The target is a DUF424 domain-containing protein from Candidatus Marsarchaeota group 2.

Target sequence: MVNRFTSEEATYVVVCEEALVNKELEKGFFVDPRYFGGIQTDLDNALITAKEADYATLLGNRVVERAISLGICSPLSIRRIGKIMYAEVARV

Starting nanobody, numbered sequentially along the chain: QVQLQESGGGLVQSGGSLRLSCAASRNISDFLEMGWYRQAPGNQRELVASIMKLGSTRYVDSVKGRFTISRDIAENTVYLQMNSLNPEDTAVYYCKGDLPEGQRVYNYWGKGTQVTVSS

Predicted complex (target, then binder):
Amino acid sequence: MVNRFTSEEATYVVVCEEALVNKELEKGFFVDPRYFGGIQTDLDNALITAKEADYATLLGNRVVERAISLGICSPLSIRRIGKIMYAEVARV
Amino acid sequence: QVQLQESGGGLVQSGGSLRLSCAASRNISDFLEMGWYRQAPGNQRELVASIMKLGSTRYVDSVKGRFTISRDIAENTVYLQMNSLNPEDTAVYYCKGDLPEGQRVYNYWGKGTQVTVSS
């Protein structure tokens, strides 16, 4: 799933594994489809979109692992909720 | 109709501490990013610290190690803990929130709170 938000100043892209959308991963961590949903796309196309954005949110183990291999985020910047990796990236 | 209200500013001696609060009229977990900006007389408004939706933080270099941004979702408030203050930190501090309505993101600003650091 890829979702895109825009302001006058910036673009925001969210990439999330489809299976996680609309689930509570841990107390207080709801994968809200308004933010994490959007359009189904293949992983590499979603990550190309994220790489070009000003801000990106990446949720899911496959998403984060592929983002690392593509150089979109650093392994040092990843965070976890339970067993699920995520990252928040800013280009500037 | 989103409102952000800052509090906690004031006059403090060099080396002192202050904690700023930003209370929001909307659930702060809905914001893509919230943060603190400051503006000294004659300068442009500058980023001090921000916190992204999932908790990642950013700081301007001049405040790293001295300032800490945090939030309490249950209290619907974002905080800026300011330690080891010096006169160069004197400014009006503004809370900012970036809130999506659909696919469009709107930027909201508080009215600001004065922080004055005396030597």

Every structure and outcome here is a computed prediction, and none has been measured in an assay.

## Round 1: L54V and R104L

What happens when the nanobody takes L54V in its CDR2 loop and R104L in CDR3? The modelled interaction gets much weaker, so the starting design remains the parent sequence, the one on which mutations are made.

Binder L54 nestles among target F29, F36, T57, Y86 and E88, while binder R104 only grazes target T6. The variant has no reliable placement on the target. Valine may be too short for the pocket, though either mutation could be responsible.

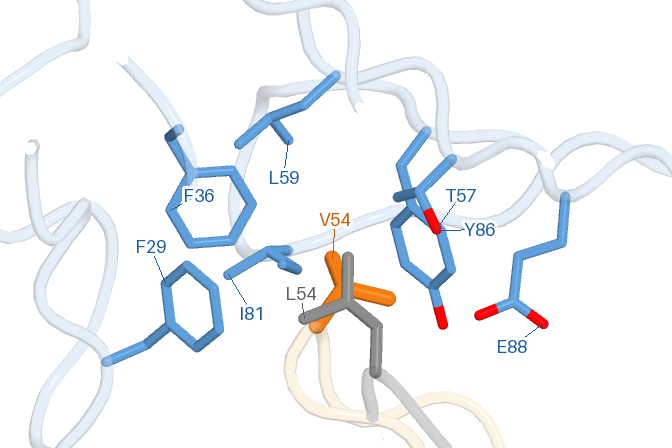
L54V is shown with the old side chain in grey, the new one in orange and target residues, including F29, F36 and Y86, in blue. These views use one predicted model apiece and draw its polar contacts as dashes; the text goes by what most predictions agree on, which may be fewer bonds.

## Round 2: G102V

Can CDR3 accept a side chain through G102V? This mutation greatly weakens the modelled interaction and is dropped.

The glycine hardly meets target F5, and no convincing complex emerges with valine, so contacts explain little. Glycine allows backbone angles that valine resists, and the loop may need them to turn.

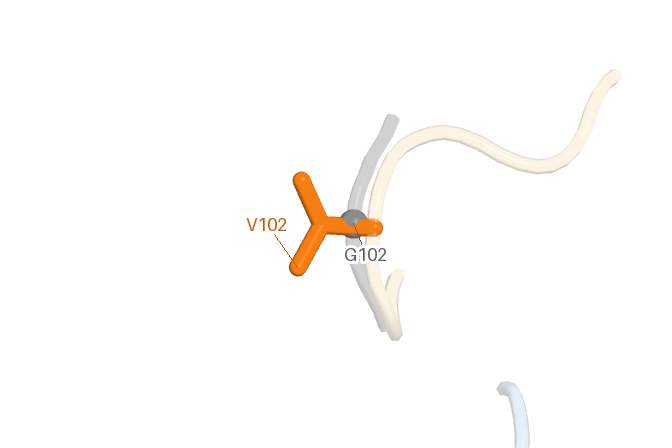
G102V is shown with no target residue near enough to draw.

## Round 3: L54I

Does it matter if L54I swaps the CDR2 leucine for its isomer? Yes: the modelled interaction becomes far weaker, and leucine stays.

Besides filling its pocket, binder L54 hydrogen-bonds through its backbone to target Y86 and E88. With isoleucine, the binding arrangement is uncertain. Isoleucine is the same size and also hydrophobic but branches closer to the backbone, which suggests that this site selects for shape.

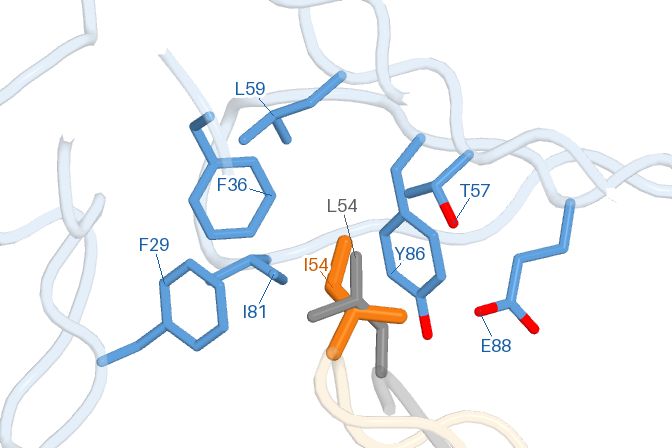
L54I appears among target residues including F29, F36, T57 and Y86.

## Round 4: G55R

What about G55R, a long, charged side chain next door in CDR2? The modelled interaction weakens, and the parent sequence keeps its glycine.

Arginine preserves the backbone hydrogen bonds to target R79 and E88 but adds no contact, and binder L32 loses touch with target F5. Placing a positive charge near target R79 may also carry a cost.

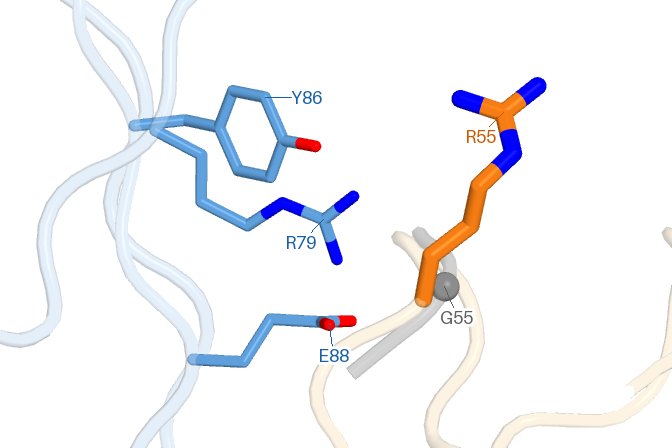
G55R is drawn with target R79, Y86 and E88.

## Round 5: R58K and R104F

How does the binder fare with R58K in CDR2 and R104F in CDR3? Its modelled interaction gets weaker, and neither mutation is kept.

In the parent sequence, R58 rests against target A90 and R104 skims target T6. Lysine retains the charge but lacks arginine's flat tip, while phenylalanine removes the charge altogether. The variant's placement is too uncertain to show which matters.

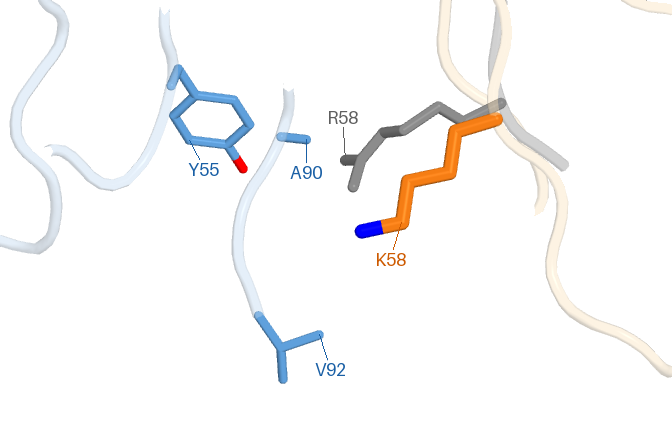
R58K is shown beside target Y55, A90 and V92.

## Round 6: M52F and D98E

What comes of pairing M52F in CDR2 with D98E in CDR3? The modelled interaction gets stronger, and both mutations enter the parent sequence.

Binder F52 lies against target Y55 and E88, as methionine did, and binder E98 keeps the hydrogen bond to target Y12. Elsewhere, binder Q103 gains contact with target F5 as binder L32 loses it, and binder G55 gives up its bond to target R79. A rigid ring may suit the neighbouring tyrosine, or the longer acid may reach its partner more comfortably, but the effects cannot be separated.

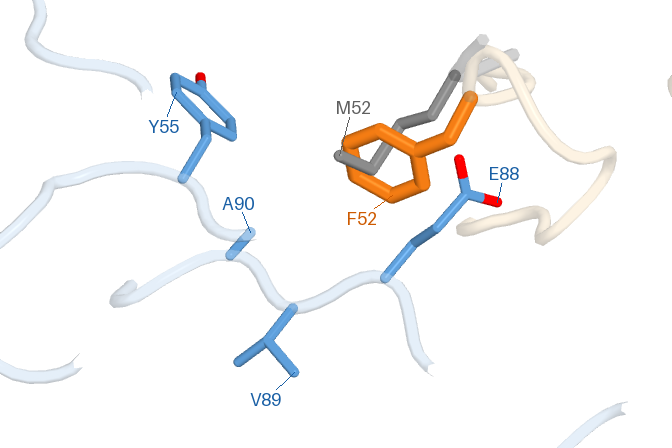
M52F appears with target Y55, E88, V89 and A90.

## Round 7: R58N

Can a shorter, neutral side chain serve in CDR2, as in R58N? Here it makes the modelled interaction weaker and is set aside.

In the current parent sequence, R58 hydrogen-bonds to target Y55. Asparagine makes no lasting contact with the target, so it probably falls short of that tyrosine.

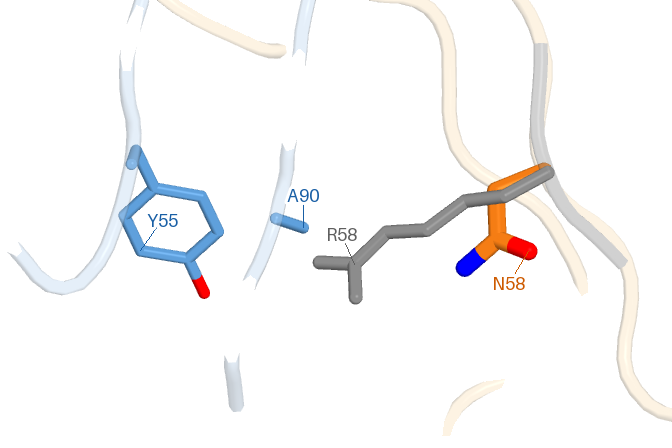
R58N is drawn with target Y55 and A90.

## Round 8: F52I, L54F and R104L

What if CDR2 takes F52I and L54F while CDR3 takes R104L? The result is a much weaker modelled interaction, and the parent sequence stands.

Beforehand, binder F52 leans on target Y55 and E88, binder L54 fills its pocket, and binder R104 now forms a salt bridge with target E8. The variant finds no dependable fit. Leucine cannot make that bridge, and a ring at 54 may crowd the pocket, but no single mutation can be blamed.

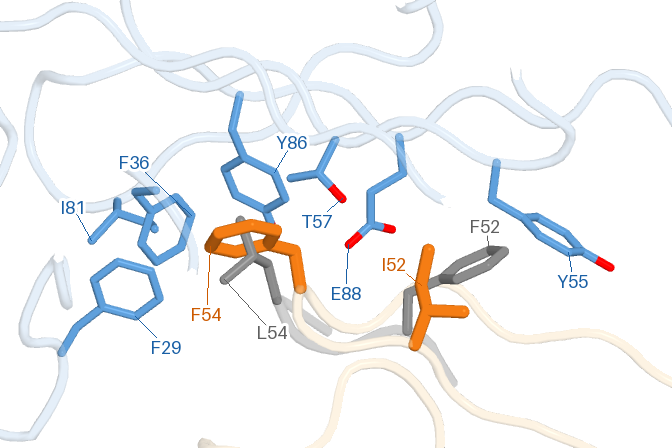
L54F and F52I are shown with target residues including F29, F36, Y55 and E88.

## Round 9: L32V, E33R and R58N

How does R58N behave alongside L32V and E33R in CDR1? Together they strengthen the modelled interaction, and all three are carried forward.

Binder V32 keeps leucine's contacts with target Y12 and Y35. Where binder E33 scarcely reached target Y55, R33 both lies against it and hydrogen-bonds to it, while binder position 58 again loses its bond to that tyrosine. Since R58N alone was unfavourable, the gain probably comes from CDR1, plausibly with R33 taking over the tyrosine.

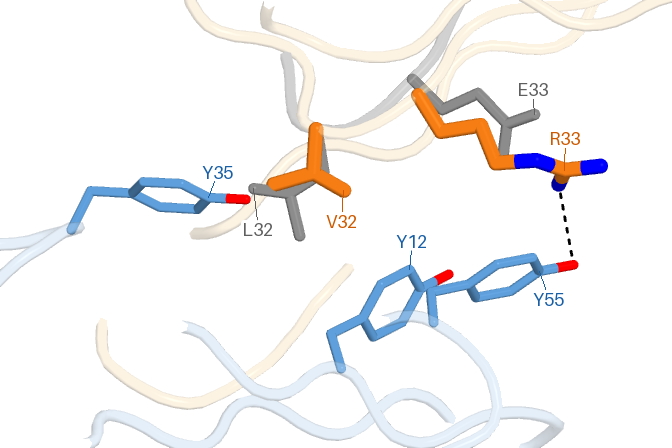
L32V and E33R appear with target Y12, Y35 and Y55.

## Round 10: L54N and G102L

What do L54N in CDR2 and G102L in CDR3 do together? They leave the modelled interaction far weaker, and both are discarded.

Binder L54 sits against target F29, Y86 and E88, and binder G102 just brushes target F5. The variant cannot be placed with confidence. A polar amide probably suits the aromatic pocket poorly, and losing glycine may again strain the loop.

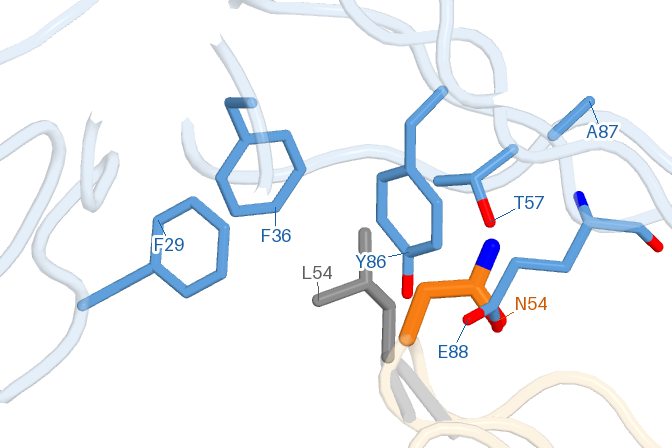
L54N is overlaid on the parent sequence's pose, with target residues including F29, F36, Y86 and E88.

## Round 11: R33W and S56E

Is there room for R33W in CDR1 and S56E in CDR2? The modelled interaction weakens sharply, so neither is adopted.

Binder R33 had engaged target Y55, and binder S56 had tucked against target E88, hydrogen-bonding through both backbone and side chain. No trustworthy arrangement remains. The new glutamate may repel target E88, and tryptophan may be too bulky to stand in for arginine.

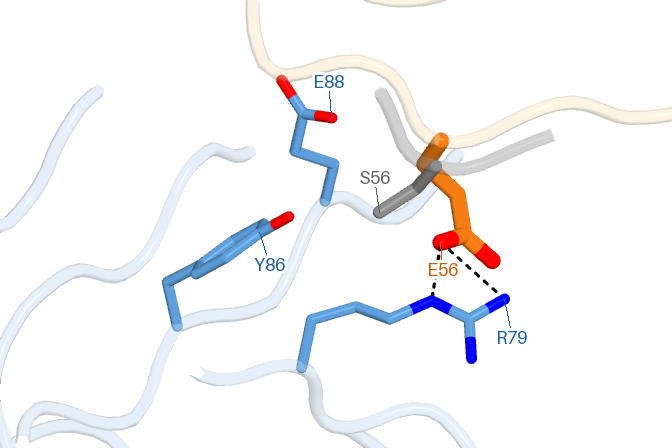
S56E is shown with target R79, Y86 and E88.

## Round 12: F52I and L54K

How does CDR2 respond to F52I with L54K? The modelled interaction gets much weaker, leaving the parent sequence as it is.

The variant lacks a well-defined binding position, so the old contacts with target Y55, F29, Y86 and E88 cannot be followed. Burying lysine's charge in the leucine pocket is likely costly, and isoleucine offers no flat face to target Y55.

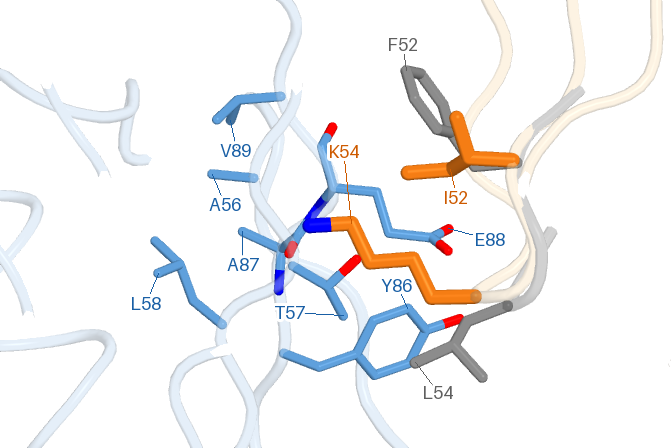
L54K and F52I are overlaid on the parent sequence's pose, with target residues including T57, Y86 and E88.

## Round 13: D30G

Does removing a CDR1 charge with D30G make a difference? The modelled interaction is essentially unchanged, and the parent sequence retains D30.

Neither aspartate nor glycine holds a persistent contact with the target, which fits a position outside the interface.

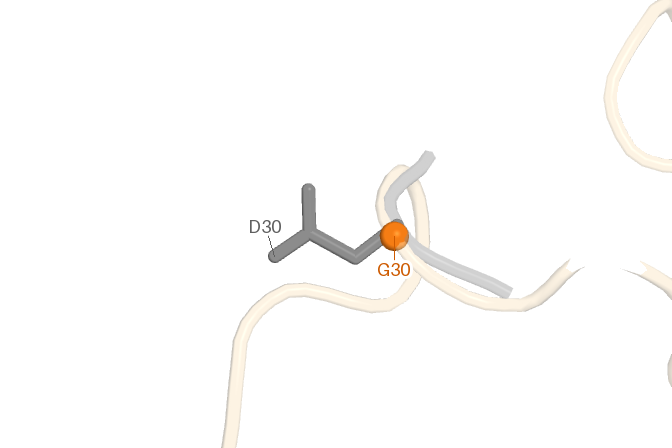
D30G is shown with no target residue close enough to include.

## Round 14: F52H and V105A

What follows from F52H in CDR2 and V105A in CDR3? A far weaker modelled interaction follows, and the pair is dropped.

Binder V105 fits against target F5, S7 and Y12 and pairs backbone to backbone with target T6, while binder F52 covers target Y55 and E88. The variant yields no credible complex. Alanine may leave a gap and histidine may be too polar, but neither is tested alone.

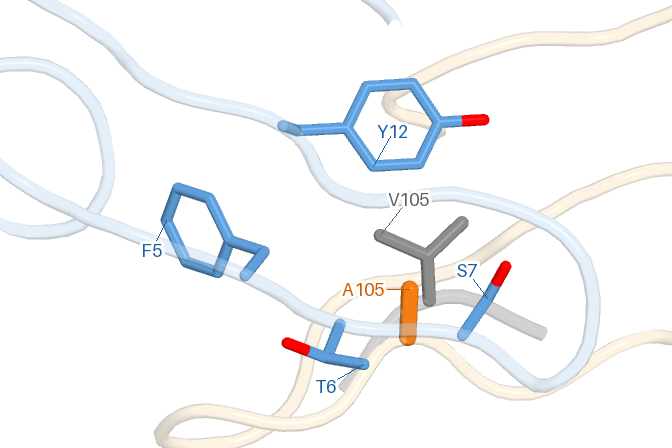
V105A appears with target F5, T6, S7 and Y12.

## Round 15: F52H and R104S

What if F52H comes with R104S in CDR3 instead? The modelled interaction again becomes much weaker, and nothing is carried forward.

The contacts do not explain the drop. Binder H52 still meets target Y55 and E88, binder S104 grazes target T6 as arginine does in this parent sequence, and binder G55 even regains its bond to target R79. Histidine is a suspect because it also features in round 14.

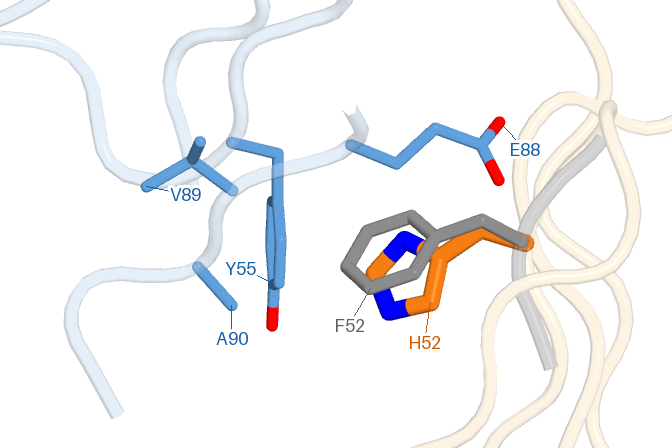
F52H is drawn with target Y55, E88, V89 and A90.

## Round 16: K53E

What does reversing a CDR2 charge with K53E do? It weakens the modelled interaction, so lysine stays.

The backbone hydrogen bond to target E88 survives, but lysine's contact with target Y35 disappears. Its long hydrocarbon stem probably suits that ring, whereas glutamate is shorter and brings a negative charge near target E88.

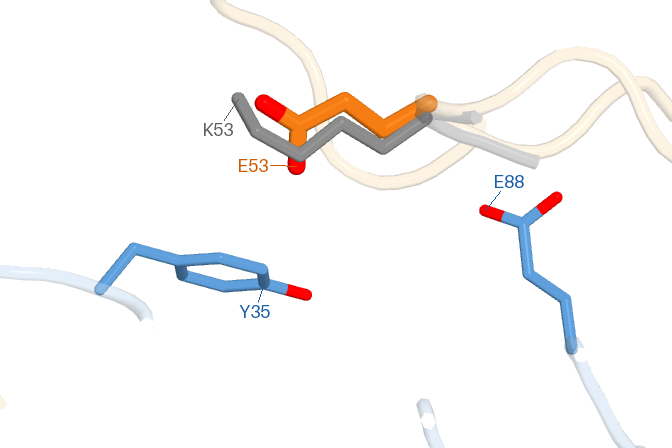
K53E is shown with target Y35 and E88.

## Round 17: V32A and R33A

How does trimming CDR1 with V32A and R33A play out? The modelled interaction gets weaker, and the parent sequence holds.

Binder A32 still touches target Y12 and Y35, but binder A33 lets go of target Y55, a likely contributor. Binder N107 also loses a hydrogen bond to target E9. Added contacts from binder K53 to target F36 and binder L54 to target T57 apparently do not compensate.

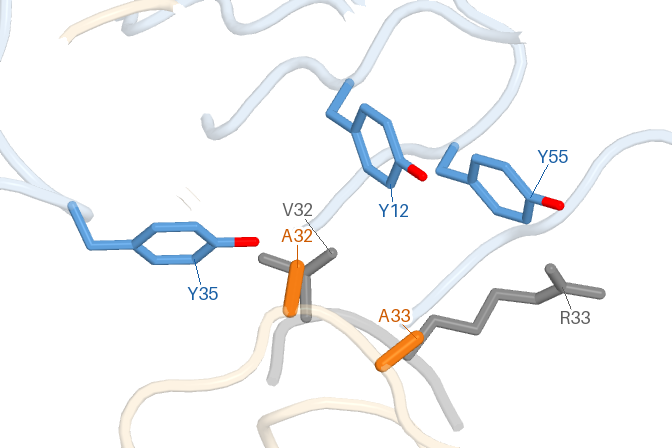
V32A and R33A appear with target Y12, Y35 and Y55.

## Round 18: V32M

What about a longer side chain in CDR1, with V32M? The modelled interaction grows stronger, and M32 joins the parent sequence.

Methionine keeps valine's contacts with target Y12 and Y35 and also reaches target F5. This mutation comes alone, so it earns the credit. Its flexible, hydrophobic chain probably fills the space among these rings more completely.

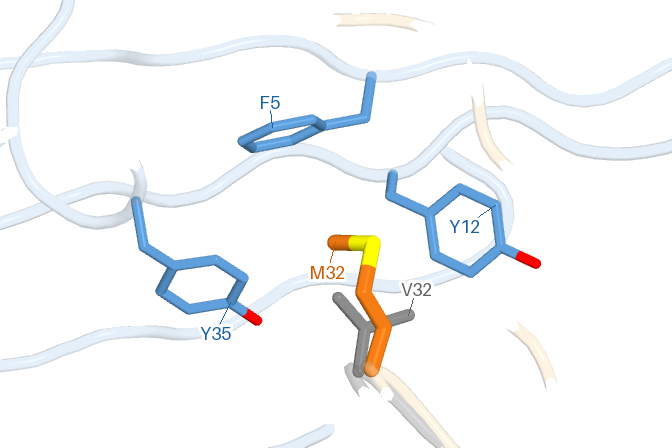
V32M is drawn with target F5, Y12 and Y35.

## Round 19: E98D and R104Y

How do E98D and R104Y, both in CDR3, affect things? They make the modelled interaction weaker and are not kept.

Binder D98 still hydrogen-bonds to target Y12 and now presses against it too. Binder Y104 rests on target T6 and S7, but arginine's salt bridge to target E8 is gone, as is the bond from binder N107 to target E9. This acidic loop may prefer charged and polar partners to extra packing, though the two mutations are not separated.

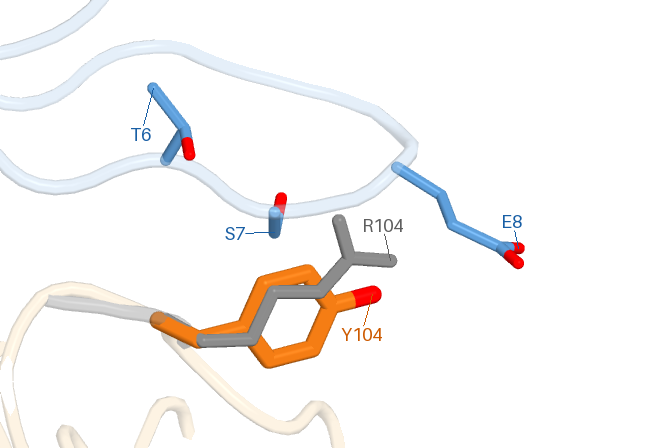
R104Y is shown with target T6, S7 and E8.

## What this target wants

The best design comes from round 18. It carries L32M, E33R, M52F, R58N and D98E, and its modelled interaction is far stronger than that of the starting nanobody.

Final sequence: QVQLQESGGGLVQSGGSLRLSCAASRNISDFMRMGWYRQAPGNQRELVASIFKLGSTNYVDSVKGRFTISRDIAENTVYLQMNSLNPEDTAVYYCKGELPEGQRVYNYWGKGTQVTVSS

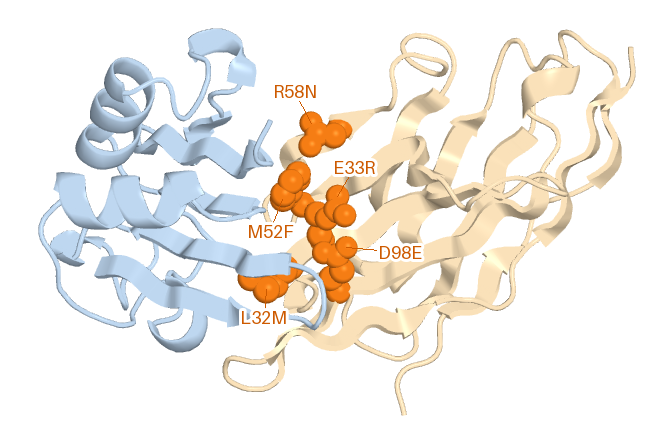
The final complex is shown with the target in pale blue, the binder in pale orange and side chains that differ from the start as orange spheres.

In CDR2, the predictions favour a backbone that hydrogen-bonds to the target strand bearing Y86 and E88, with leucine at binder position 54 reaching target F29. Every variant that replaces this leucine is predicted to be far weaker, even with isoleucine alone. Around it, the preferred binder has phenylalanine at 52 against target Y55, lysine at 53 against target Y35, and small residues at 55 and 56.

In CDR1, they favour methionine at 32 among target F5, Y12 and Y35, and arginine at 33 on target Y55. In CDR3, binder P100, Q103 and V105 line the target stretch around F5 and T6, and an acid at binder position 98 bonds to target Y12. Binder K96, R104 and N107 complement the acidic target E8 and E9. Support for the side chains at 33, 52, 98, 104 and 105 comes only from combined mutations, and positions 96, 100, 103 and 107 are untested.

The predictions argue against reshaping binder L54, putting arginine at 55 or valine at 102, and placing acids near target E88. Less directly, they discourage histidine at 52 and giving up the positive charge at 104.